# Tuning a minibinder against a Naegleria A/B barrel protein

The target is a stress-response A/B barrel domain-containing protein from Naegleria.

Target sequence: MSKKVDHVVFFKLREVSEEKEKELMEELNALPSKIEGVQTLTFGRNITPERAKGYNYALRATFDSREIIQKYAIHPDHVKVATKLKELFEAPPICLDWEY

Starting minibinder: GSLKQELKNLIQENFRRVRRIKKRADRETKLELEVPADLLQMFAEIVNELSDGDIEELENQKELLMQLIKSIIAVENR

The predicted pose of the binder on its target:
């Protein structure tokens, strides 16, 4: 039985308009349907900033197996939205992947 | 050469390709190559940790790397 992977990224992003935020969320939410092996993906604004050290968004995705980590990373649809996110970075993101 | 060395060479070739594109590219194209460059670095780190005997994993890395290279070449050809 192949272990699944949780993929989690914490972002420190410049503030954007509600329209831009909605566009990013829609583009990210579409990735599970476009990328084989991505079961779920959520992306959202942190609601508890007091201990977040300025990290204000998080992404969590679930992958079918560890082989999906790189497949997801290089997928053109992911690269396109990752580029948009990278333009907004105020600090390097924190990324963790673990099996379960 | 070994498959591991072949992958190292491909990665270095594509770092040079990204640099060449960036020299003449507009701002948007330079930005489009930042994530691909990060991903080339990811492949370099992964391949460095594999041994020459890890053939199945090296072949998998080659397949994935070629997909990334195709996207970089597509940017170059615009």
């Amino acid at each position: 039985m192949s272990k699944k992977v949780d993929h989690v990224v914490f972002f420190k992003l410049r503030e954007v308009s509600e329209e831009k935020e909605k566009e990013l969320m829609e583009e990210l939410n579409a990735l599970p349907s476009k990328i084989e092996g991505v079961q779920t993906l959520t992306f959202g604004r942190n609601i508890t900033p007091e201990r977040a050290k300025g990290y204000n968004y998080a992404l969590r995705a679930t992958f079918d197996s560890r082989e999906i980590i790189q497949k997801y990373a290089i997928h053109p649809d992911h690269v396109k939205v990752a580029t948009k996110l990278k333009e907004l970075f105020e600090a390097p993101p924190i990324c963790l992947d673990w099996e379960y | 050469g070994s498959l591991k060395q072949e992958l190292k060479n491909l990665i270095q070739e594509n770092f040079r390709r990204v640099r060449r594109i960036k020299k003449r590219a507009d701002r948007e194209t330079k930005l489009e190559l930042e994530v691909p460059a990060d991903l080339l670095q990811m492949f370099a780190e992964i391949v460095n940790e594999l041994s020459d005997g890890d053939i199945e994993e090296l072949e998998n890395q080659k397949e994935l790397l070629m997909q990334l290279i195709k996207s970089i070449i597509a940017v170059e050809n615009r």

All structures and binding effects here are computed, not measured, and could be mistaken.

## Helix 3 beside the target's I74 and P76

Binder residues N60 and S71 make no lasting contact with the target. Does the binder bind better with N60K+S71Q?

Result: Yes, it is predicted to bind better, and this mutant becomes the parent, the design we build on. Q71 hydrogen-bonds to the backbone of target I74 and rests against P76, while K60 has no steady partner in this model. Glutamine's longer reach is a plausible reason, though the two mutations are not tested separately.

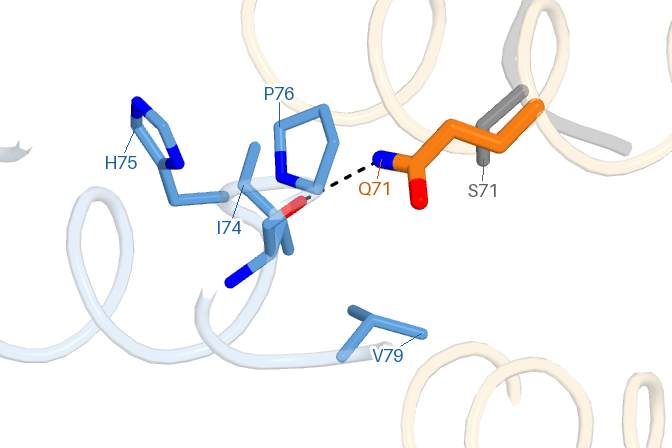
S71Q near target I74, H75, P76 and V79, with the old side chain gray, the new one orange and target residues blue. Throughout, dashed lines are the polar contacts of just the one model drawn; a bond that most other predictions lack is treated as absent in the text.

Now consider replacing that glutamine, with its hydrogen bond to target I74. Could Q71Y give the binder a tighter hold?

Result: No, the predicted hold is far looser. The mutant cannot be placed reliably on the target, so we have no contacts to read. Perhaps the rigid ring cannot mimic the amide's approach to the backbone.

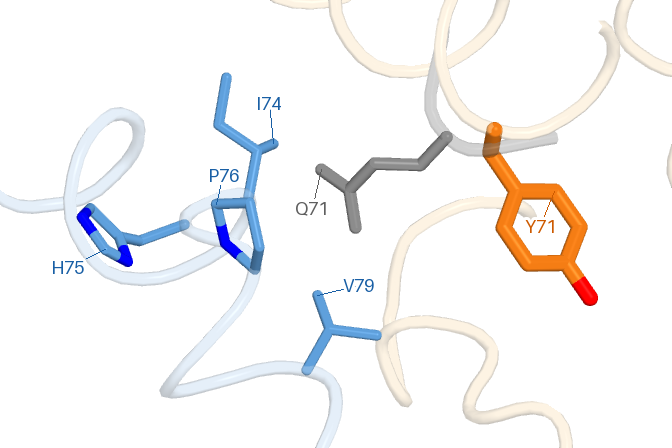
Q71Y, laid onto the parent's pose, near target I74, H75, P76 and V79.

## Helix 2 along the target's V79 to E87

Binder L31 leans on target E87, while binder I73 has no stable contact. Is L31I+I73E worth pursuing for binding?

Result: Yes, modelled binding improves, and both mutations carry forward. I31 still meets E87, and binder L64 picks up target K71. Neither I73 nor its replacement engages the target steadily, and the contacts do not settle which mutation helps.

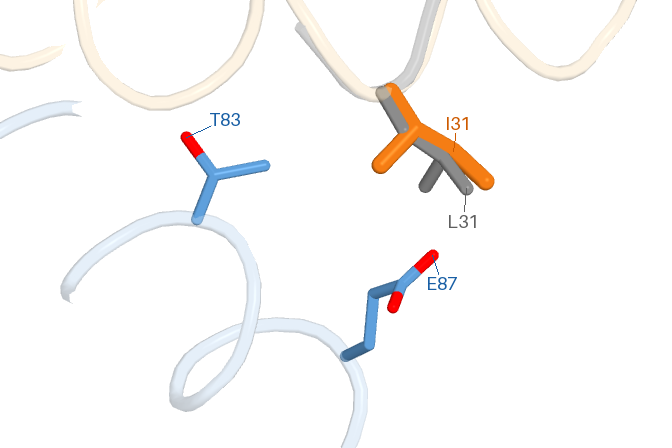
L31I beside target T83 and E87.

Binder P36 sits within helix 2, against target V79. Which direction does affinity move with P36M?

Result: Upward, by prediction, giving us a new parent. M36 only grazes V79, and binder V35 leaves it. However, binder R27 gains a salt bridge to target E87, and I31 reaches target T83. Proline strains helices, so removing it may let this one settle differently.

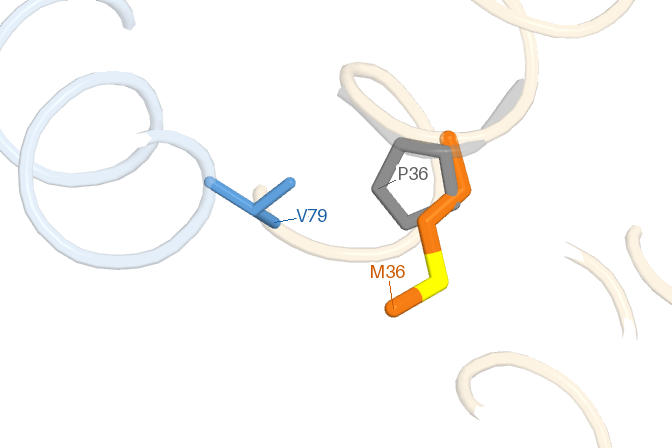
P36M beside target V79.

Binder V35 nestles among target A82, T83 and K86, while L64, on helix 3, lies against target Q70 and I74. Would V35L+L64Y be a step backward?

Result: Yes, predicted binding worsens. L35 trades K86 for target V79, and Y64 adds target K71 and a hydrogen bond to E67. Meanwhile, binder E34 loses K86, and binder K60 loses the salt bridge it makes to E67 in the parent. Either larger side chain may be displacing its neighbors.

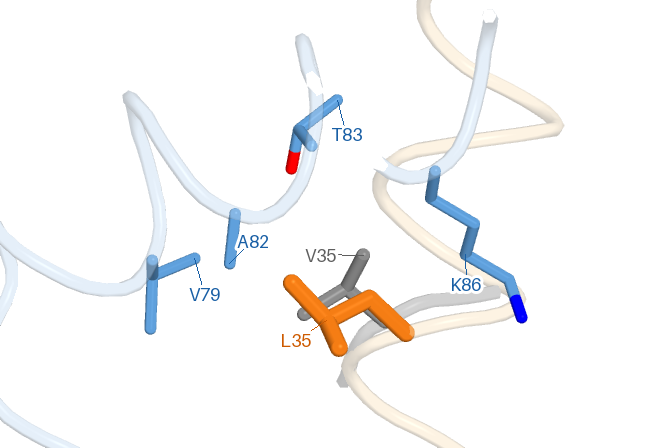
V35L among target V79, A82, T83 and K86.

Binder E32 just brushes target T83. Would you rate E32D as positive, negative or null for affinity?

Result: Negative, the prediction says. D32 presses against T83 and hydrogen-bonds to it, so the contacts do not explain the loss. Aspartate's poorer fit in helices might.

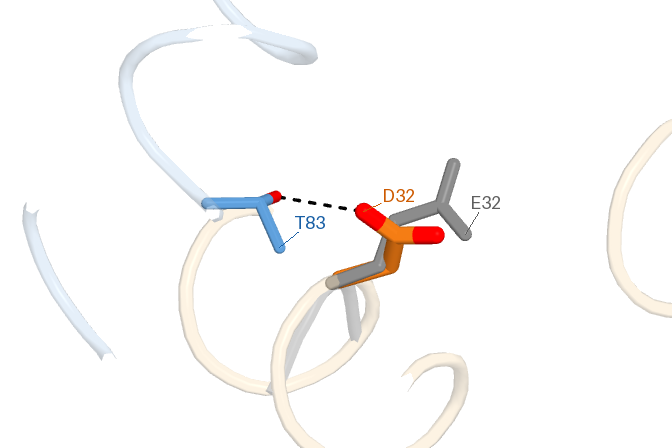
E32D beside target T83.

## Both helices around the target's Q70 and I74

Binder E34 touches target K86, and L64 covers target Q70 and I74. Does the binder bind better with E34D+L64R?

Result: No, predicted binding is about the same, so the parent stays. Both positions keep their partners, and R64 adds a salt bridge to target E67 and a hydrogen bond to Q70. Its positive charge also lands near target K71, which may cancel the benefit.

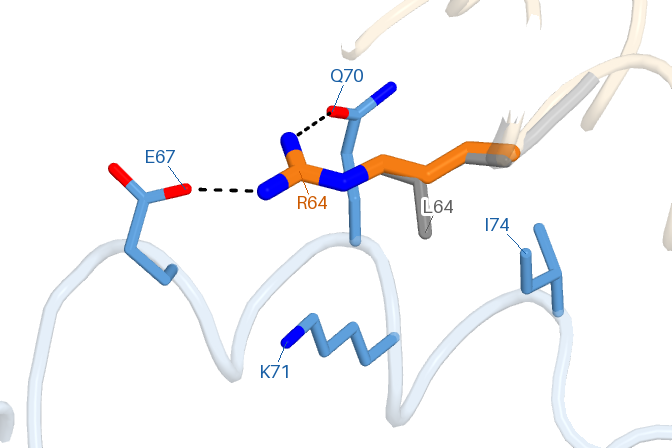
L64R among target E67, Q70, K71 and I74.

Binder F43 and Q67 both rest on target I74. Could F43Y+Q67M tighten the hold?

Result: No, the modelled hold is looser. Both replacements still meet I74, leaving the cause unclear. One possibility is that tyrosine's hydroxyl is costly to bury here.

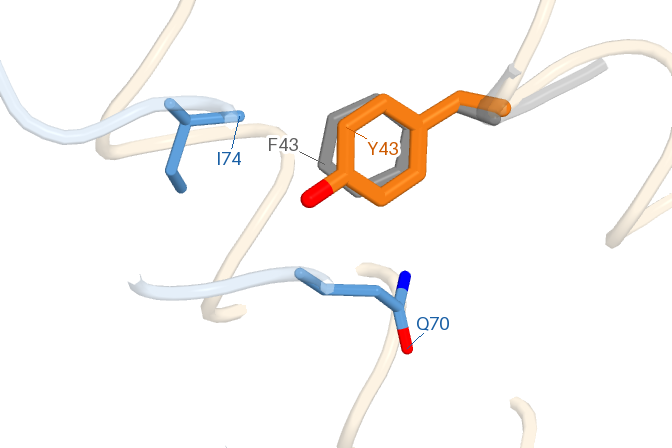
F43Y beside target Q70 and I74.

## The rim at the target's E87, and the end of helix 1

Binder R27 forms a salt bridge with target E87, and I31 spans target T83, K86 and E87. Is R27N+I31N worth pursuing?

Result: No, it is expected to bind worse. N27 has no steady partner, and N31 hydrogen-bonds to E87 but gives up T83 and K86. The lost charge pair, the reduced packing or both could be responsible.

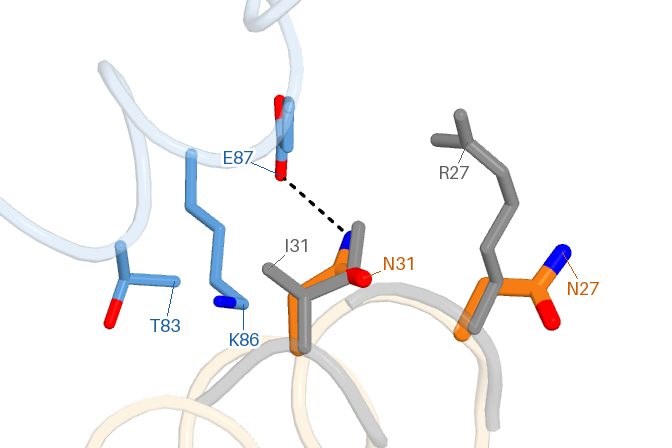
R27N+I31N near target T83, K86 and E87.

Take binder I31 alone, with those same target neighbors. Which way does affinity move with I31T?

Result: Nowhere; computed affinity stays put, and we keep isoleucine. T31 retains target T83, K86 and E87, while R27 packs less closely but keeps its salt bridge. Threonine branches near the backbone like isoleucine, suggesting that shape matters here.

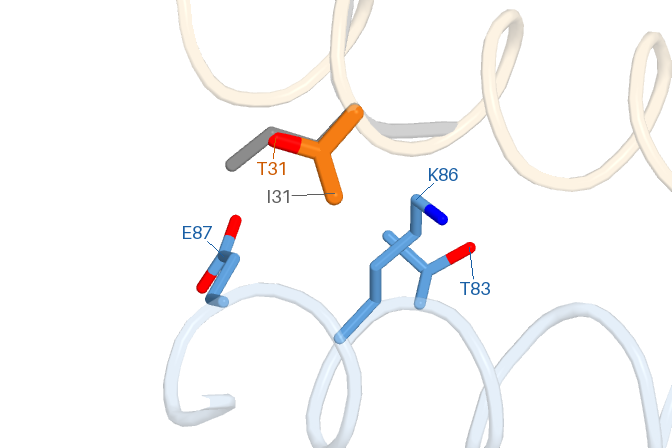
I31T beside target T83, K86 and E87.

Binder R24, on helix 1, has no regular contact with the target. Would R24K be a step backward?

Result: No, the prediction is more like standing still. K24 keeps the charge and likewise finds no partner, which probably explains the indifference. The parent is unchanged.

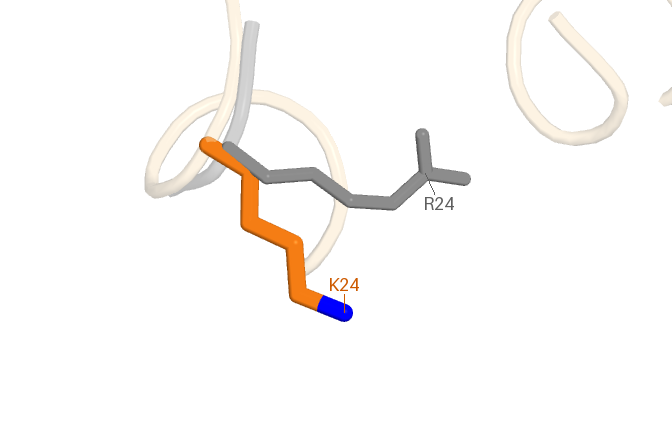
R24K, with no target residue close enough to be drawn.

## The central patch and its polar borders

Binder K60 pairs with target E67, while Q71 bonds to the target's I74 backbone and touches P76. Is K60Y+Q71Y positive, negative or null for affinity?

Result: Negative, as modelled. Y60 lies against target K71, and Y71 against P76 and V79, but the salt bridge and hydrogen bond are gone. This fits the earlier Q71Y result, although we cannot divide the blame.

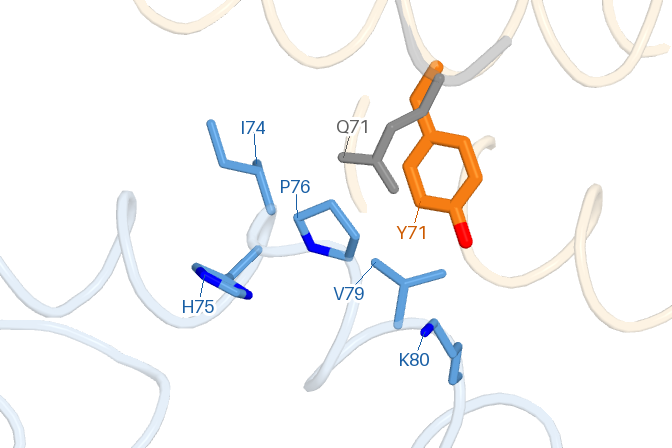
Q71Y near target I74, H75, P76, V79 and K80.

Binder M36 skims target V79, and I46 meets target Q70. Does M36L+I46Y make the binder bind better?

Result: No, computed binding is about the same, and neither mutation is kept. L36 sits more firmly on V79, and Y46 stays on Q70. These positions seem to tolerate some variety.

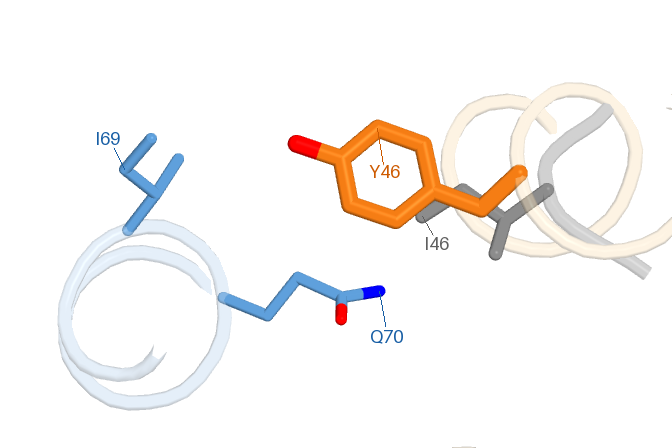
I46Y beside target I69 and Q70.

Binder L39 covers target A73 and I74, and M42 covers target Q70 and A73. Could L39E+M42Y give a tighter hold?

Result: No, a looser hold is predicted. E39 keeps its neighbors, Y42 loses A73, and binder Q67 slips off I74. Placing a charge against nonpolar side chains is probably costly, though the tyrosine may contribute.

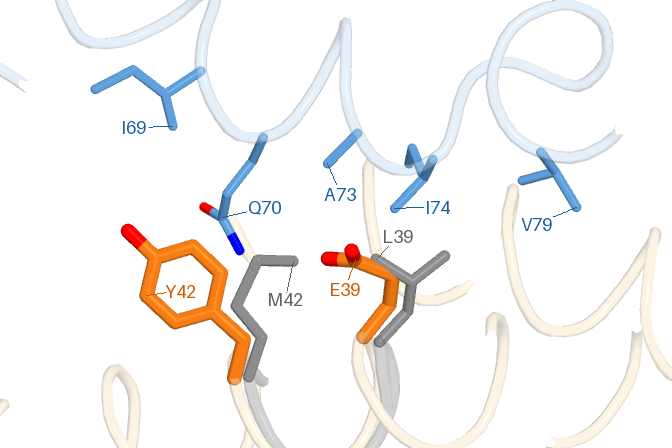
L39E+M42Y among target I69, Q70, A73, I74 and V79.

Next to the bridge from binder K60 to target E67, binder Q61 hydrogen-bonds to target Q70. Is K60Q+Q61M worth pursuing?

Result: Not for binding, which is predicted to be unchanged, so the parent stands. Q60 hardly reaches E67, M61 rests on Q70 without the bond, and binder R27 packs less against target E87. These polar links may be worth little, or methionine's packing may compensate.

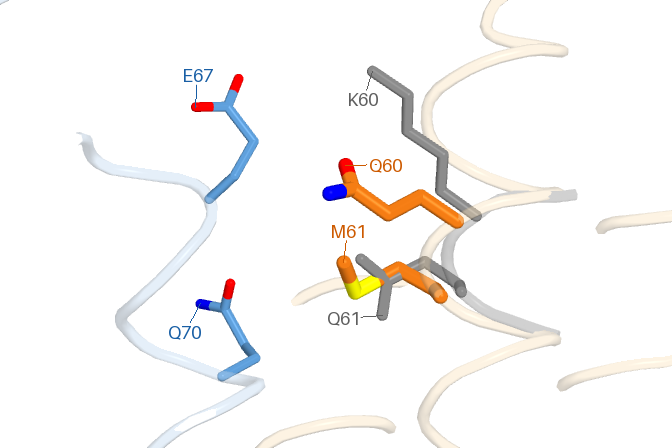
K60Q+Q61M beside target E67 and Q70.

## The start of helix 2, opposite the target's T83

Binder E32 lightly touches target T83, and L64 sits on target Q70 and I74. Which direction does affinity move with E32P+L64I?

Result: Steeply downward, in the prediction. P32 settles on T83, I64 adds target K71, and binder L68 reaches I74, yet R27 loses target E87, salt bridge included. Proline lacks the backbone hydrogen a helix uses and may distort helix 2, but L64I could share the cost.

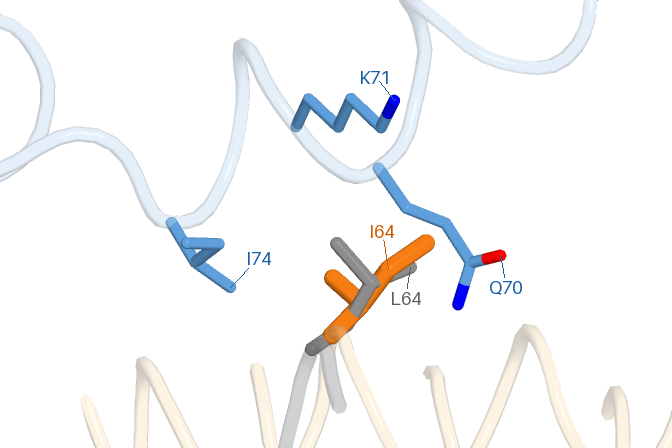
L64I among target Q70, K71 and I74.

Binder E28 makes only glancing contact with target T83. Would E28L be a step backward?

Result: No, predicted binding stands still, and the mutation is dropped. L28 merely brushes target T83 and E87, probably burying too little surface to matter.

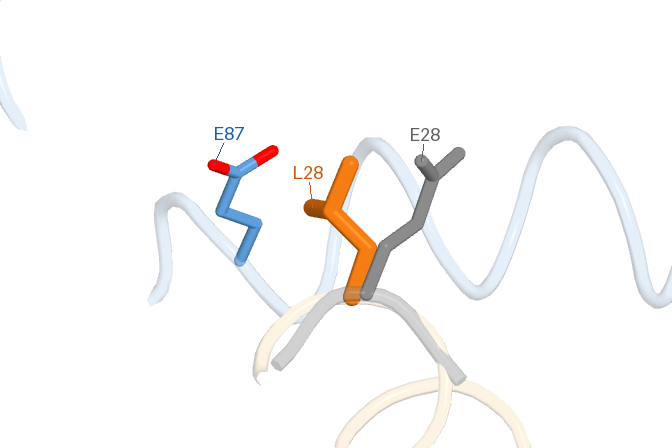
E28L beside target E87.

## The whole interface

The best design carries L31I+P36M+N60K+S71Q+I73E. Its interface is modelled with confidence, and it is predicted to bind far better than the starting minibinder.

Final sequence: GSLKQELKNLIQENFRRVRRIKKRADRETKIELEVMADLLQMFAEIVNELSDGDIEELEKQKELLMQLIKQIEAVENR

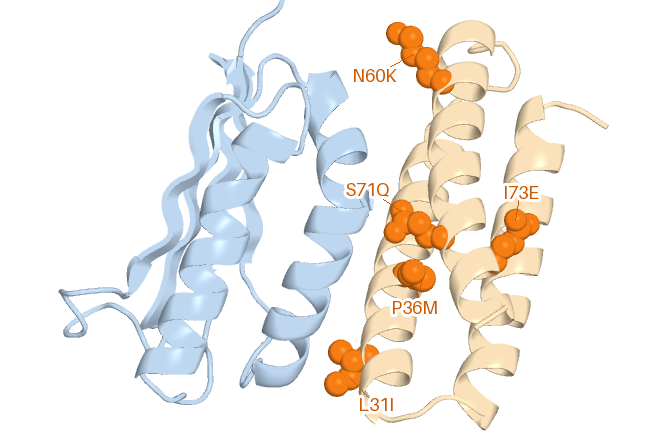
The final complex, with the target pale blue, the binder pale orange and side chains that differ from the start as orange spheres.

So what does this target want? The predictions favor nonpolar cover for its Q70, A73 and I74, supplied by binder L39, M42, F43, I46 and L64, with Q67 alongside. They favor glutamine at binder position 71, reaching the target's I74 backbone. Along target A82 to E87, the favored binder offers compact, branched side chains at 31 and 35, E34 against K86, and complementary charges: R27 for E87 and D38 for K86. Binder K60 and Q61 add polar links that appear replaceable.

The predictions also favor methionine over proline at binder position 36, and they argue against aspartate at 32 and tyrosine at 71. Less certainly, because these come from paired mutations, they warn against proline at 32, a charge at 39, extra bulk at 35, tyrosine at 42 or 43, and asparagines at 27 and 31. A new contact alone does not promise better predicted binding, so ask what it costs the helix and its neighbors.